# Tracing mutations in a minibinder against a bacterial cyclase

The target is a bacterial cyclase.

Target sequence: MPRIVITHAVQDVDRWLWGKTERPAGLPGATEVTDLVALDGSRHAAVMFDIDDLEAFKALLSSVPPEMAAQAESHGVIMPMTVYVEA

Starting minibinder sequence: SKLDFKVLILLLEFYGKKNPEARRLARKARRVLRGGMDEEEVREVFREAKRLFADNPSVMERLREWYPQ

All structures and binding outcomes described here are computational predictions, and none comes from an experiment.

## 1. L3F

The binder mutation L3F, in helix 1, greatly decreases predicted affinity. The leucine rests against target E55, A56 and A59, whereas the phenylalanine design cannot be placed reliably on the target. A rigid ring may be too bulky for this stretch of target helix. The starting design remains the parent sequence.

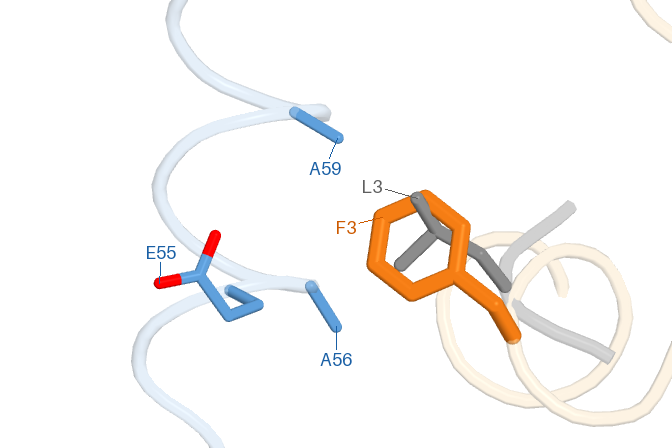
Binder L3F with target E55, A56 and A59, showing the old side chain in gray, the new one in orange and target residues in blue. Here and below, any dashes link polar atoms that lie close in one sampled model; only those that persist from model to model count as bonds in the text.

## 2. K17E

K17E, further along binder helix 1, leaves predicted binding about the same. Lysine and glutamate both touch target A25, whose methyl side chain offers little reason to prefer either charge. K17 stays.

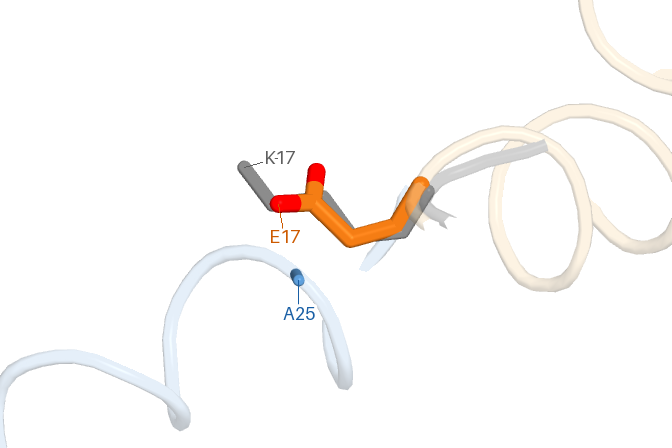
Binder K17E beside target A25.

## 3. S58Y

With S58Y in binder helix 4, the modelled interface improves. Serine contacts only target P66, while tyrosine lies along the loop of S63, V64, P65 and P66 and hydrogen-bonds to the S63 backbone. Binder F14 also gains contact with target P65.

In exchange, binder N56 loses its hydrogen bond to target E67, and binder R62 gives up its packing and backbone hydrogen bond with target S63. The broad ring and its hydroxyl probably repay those losses by covering more of the loop. This design becomes the parent sequence.

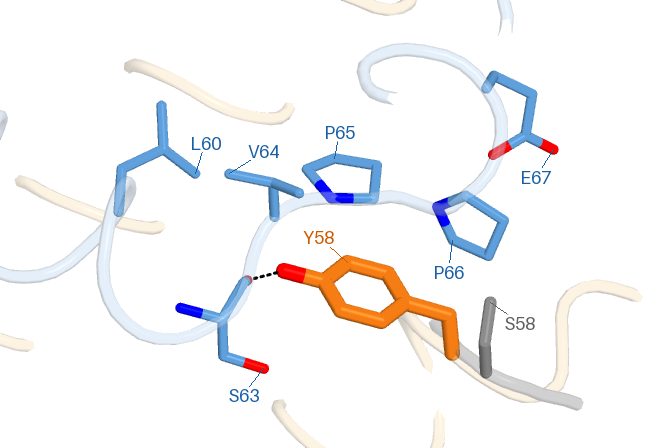
Binder S58Y with target L60 and S63 through E67.

## 4. Y58I

Predicted binding is much weaker with Y58I. Isoleucine keeps only the contact with target P66, losing the rest of the loop and the hydrogen bond to S63, and binder F14 parts from target P65. Binder N56 regains its bond to target E67 and binder L3 picks up target A59, but these apparently cannot replace the reach of tyrosine. Y58 is kept.

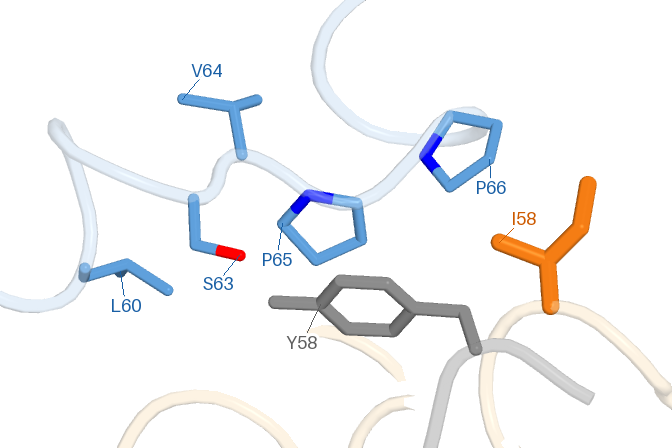
Binder Y58I with target L60 and S63 through P66.

## 5. F14N

F14N, in binder helix 1, scores far below the parent sequence. Phenylalanine spans target G26, P28, P65, E67 and M68, bridging segments that are distant in sequence. The smaller, polar asparagine reaches only P28, and binder Y58 also loses its packing against target S63. Removing the ring's wide nonpolar surface is the likely cost, and F14 is retained.

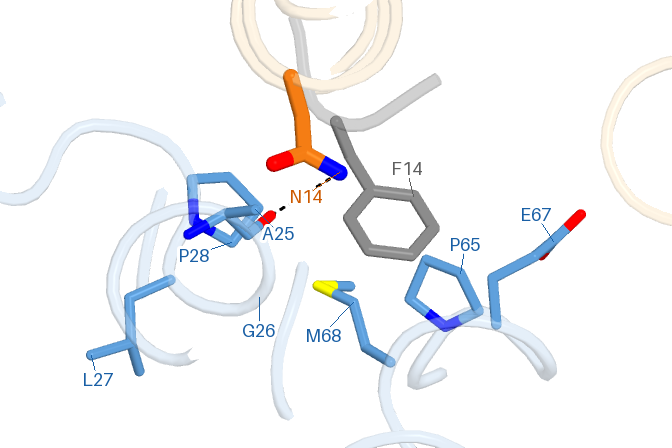
Binder F14N with target A25 through P28, P65, E67 and M68.

## 6. E13Q

Predicted affinity is essentially unchanged by E13Q in binder helix 1. Both side chains merely graze target P28 and G29, suggesting that the negative charge matters little at this edge of the interface. The mutation is not carried forward.

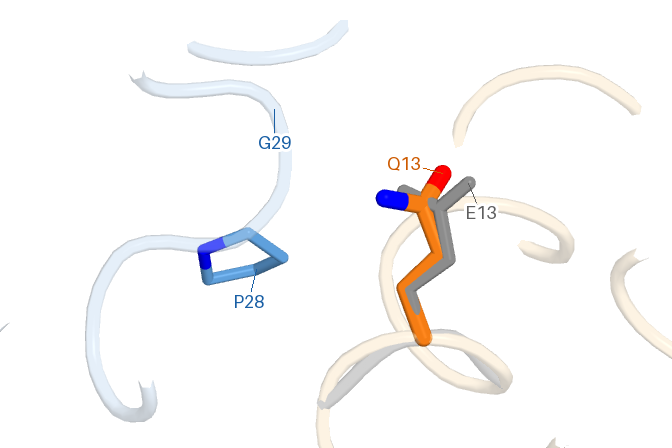
Binder E13Q near target P28 and G29.

## 7. K2R

K2R, near the start of binder helix 1, scores about level with the parent sequence. The positive charge is conserved, and neither residue makes a lasting contact with the target, which fits the neutral result. K2 stays.

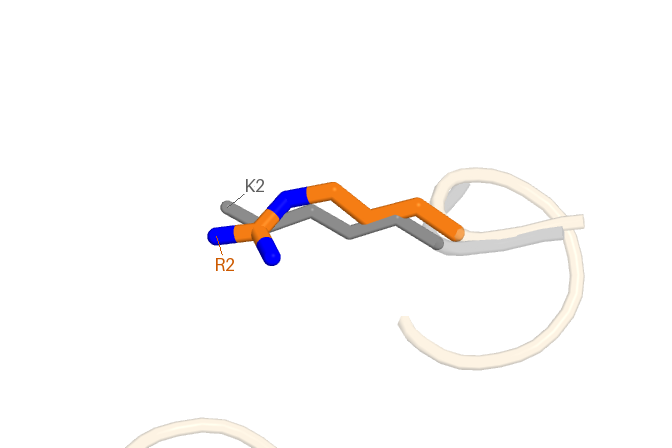
Binder K2R, with no target residue close enough to draw.

## 8. E13T

The modelled interface fares about the same with E13T. Threonine settles against target P28, where glutamate only brushes P28 and G29. The firmer contact brings no evident benefit, a reminder that touching the target need not add to predicted affinity. The parent sequence keeps E13.

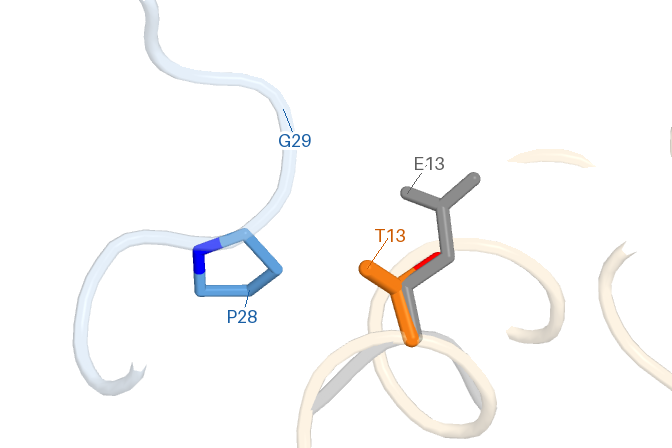
Binder E13T near target P28 and G29.

## 9. L10W

L10W, in the middle of binder helix 1, is predicted to weaken binding severely. Leucine nestles among the nonpolar target residues P28, A56 and L60. With tryptophan, no dependable bound arrangement emerges, plausibly because its double ring cannot fit that space. L10 is kept.

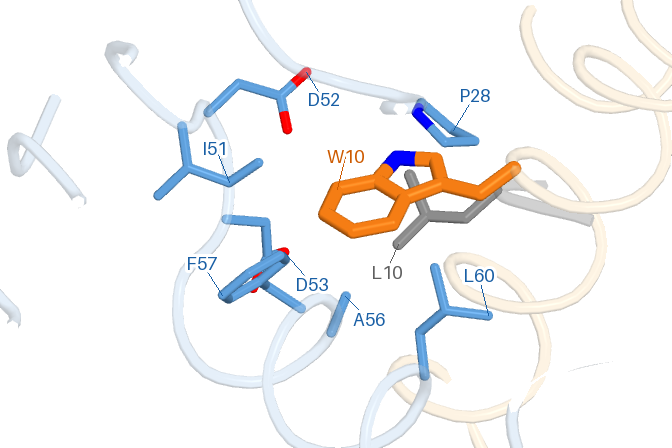
Binder L10W with target P28, I51 through D53, A56, F57 and L60.

## 10. L11M

The modelled interface deteriorates with L11M in binder helix 1. Leucine touches target L60 and P65, but methionine holds only P65. Packing is also lost between binder V7, F14 and Y58 and target A56, P65 and S63, respectively, although binder L3 gains target A59 and binder Y58 adds a hydrogen bond to target S63.

Both side chains are hydrophobic, so the branched shape of leucine may be what supports the surrounding fit. L11 remains.

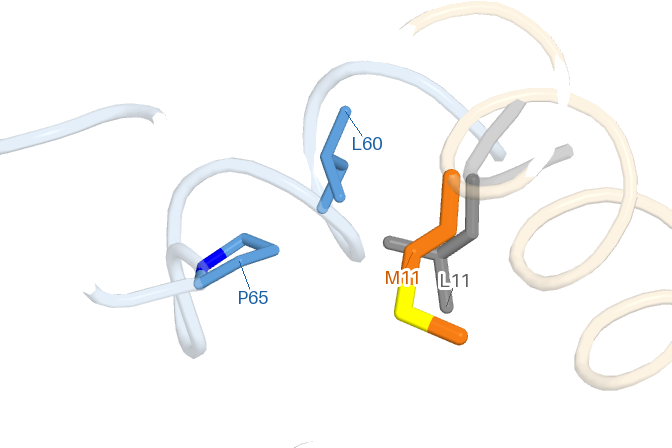
Binder L11M with target L60 and P65.

## 11. K17Y

K17Y makes no appreciable difference to predicted binding. Tyrosine contacts target A25 as lysine does, and its ring finds no additional partner. With positive, negative and aromatic residues performing alike, this binder position appears tolerant. The parent sequence is unchanged.

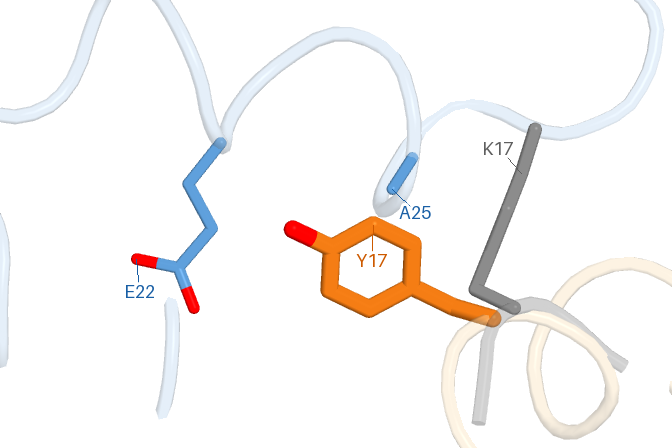
Binder K17Y near target E22 and A25.

## 12. Y58V

Predicted affinity decreases with Y58V. Valine reaches only target P66, without tyrosine's wider loop coverage or backbone hydrogen bond, and binder F14 loses target P65. As with isoleucine, binder L3 gains target A59 and binder N56 bonds to target E67.

Here binder R62 also recovers its bond to the target S63 backbone, which might explain why the penalty is smaller than for isoleucine. Y58 stays.

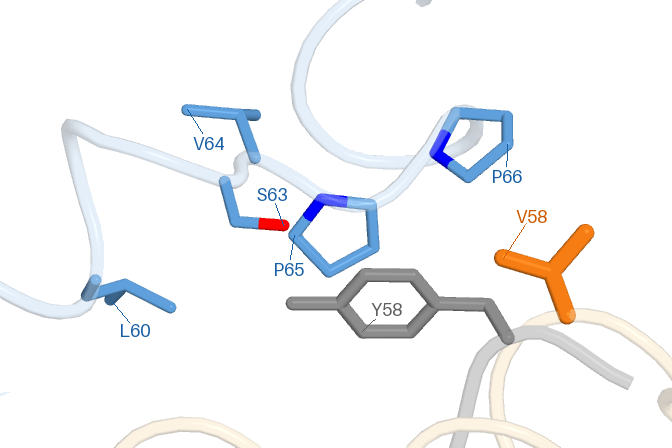
Binder Y58V with target L60 and S63 through P66.

## 13. L10G

The L10G design scores far below the parent sequence. Glycine has no side chain to take over leucine's contacts with target P28, A56 and L60, and the binder's placement becomes uncertain. Glycine may also destabilize the helix. Taken with the tryptophan result, this suggests a need for a medium-sized hydrophobic residue, and L10 is retained.

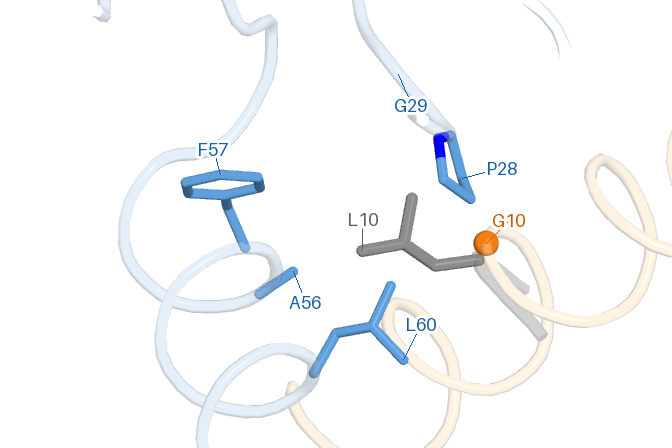
Binder L10G with target P28, G29, A56, F57 and L60.

## 14. V7S

V7S, in binder helix 1, is predicted to weaken binding. Valine sits against target A56 and L60, whereas serine only skims A56 and A59. Binder L10 and L11 both lose target L60 as well, and L11 loses target P65. A small polar residue here seems to loosen the neighboring hydrophobic patch. V7 is kept.

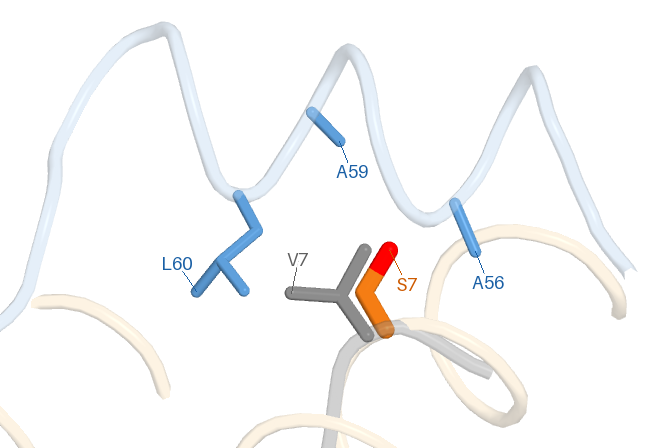
Binder V7S with target A56, A59 and L60.

## 15. Y15L

Predicted binding is weaker after Y15L in binder helix 1. Tyrosine leans on target E67 and hydrogen-bonds to it, while leucine lacks a hydroxyl and scarcely reaches it. Binder L11, F14 and Y58 also lose packing with target L60, P65 and S63, respectively. Both the ring and the hydroxyl may matter, since this mutation removes them together. Y15 remains.

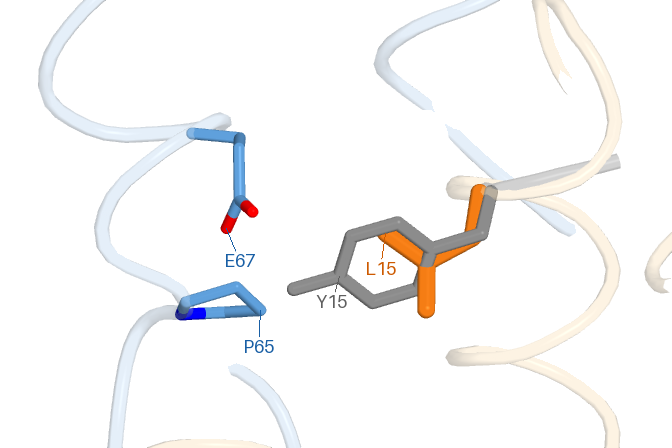
Binder Y15L with target P65 and E67.

## 16. V59M

Predicted affinity increases with V59M in binder helix 4. Neither valine nor methionine touches the target consistently, so the contacts do not explain the gain. Altered packing within the binder is one untested possibility. The mutation joins the parent sequence.

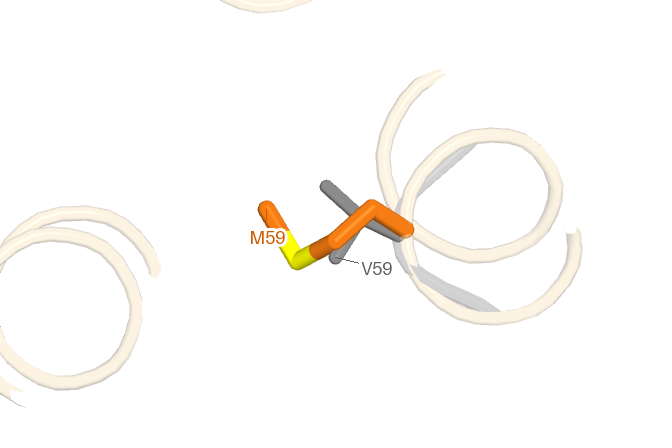
Binder V59M, with no target residue close enough to draw.

## The final design

The best design overall carries S58Y and V59M. It scores far above the starting design, and its interface is modelled with confidence.

Final sequence: SKLDFKVLILLLEFYGKKNPEARRLARKARRVLRGGMDEEEVREVFREAKRLFADNPYMMERLREWYPQ

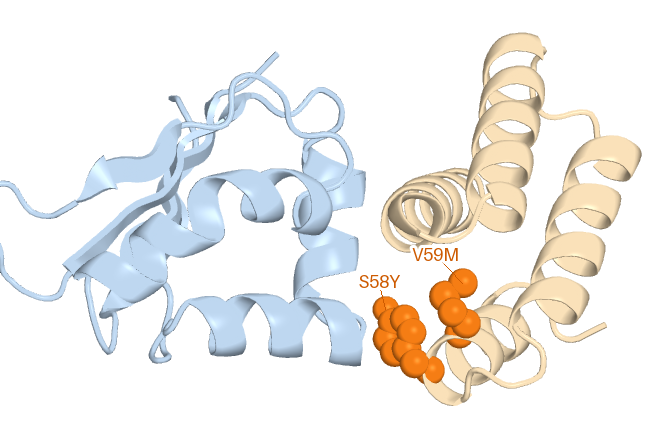
The whole final complex, with the target in pale blue, the binder in pale orange and the side chains changed by S58Y and V59M as orange spheres.

## What this target wants from a binder

The predictions favor a closely fitted hydrophobic face on binder helix 1. Binder L3, V7, L10 and L11 supply aliphatic side chains to the surface around target P28, A56, L60 and P65. Beside them, the binder's aromatic F14 bridges the target segments around P28 and P65, and its Y15 offers a ring and a hydrogen bond to target E67. Binder K6 forms a salt bridge with target D53, although no mutation tests its importance.

On binder helix 4, the predictions favor tyrosine at position 58, able to cover target S63 through P66 and bond to the backbone. Methionine is preferred to valine at 59 for reasons that remain unclear, and the untested binder R62 keeps a hydrogen bond to target S63.

The changes to avoid in the binder, by these predictions, are bulky aromatics at 3 or 10, glycine at 10, small polar residues at 7 or 14, methionine at 11, and shorter aliphatic replacements for the tyrosines at 15 and 58. Positions 2, 13 and 17 tolerate the substitutions tried, with no clear gain in predicted affinity.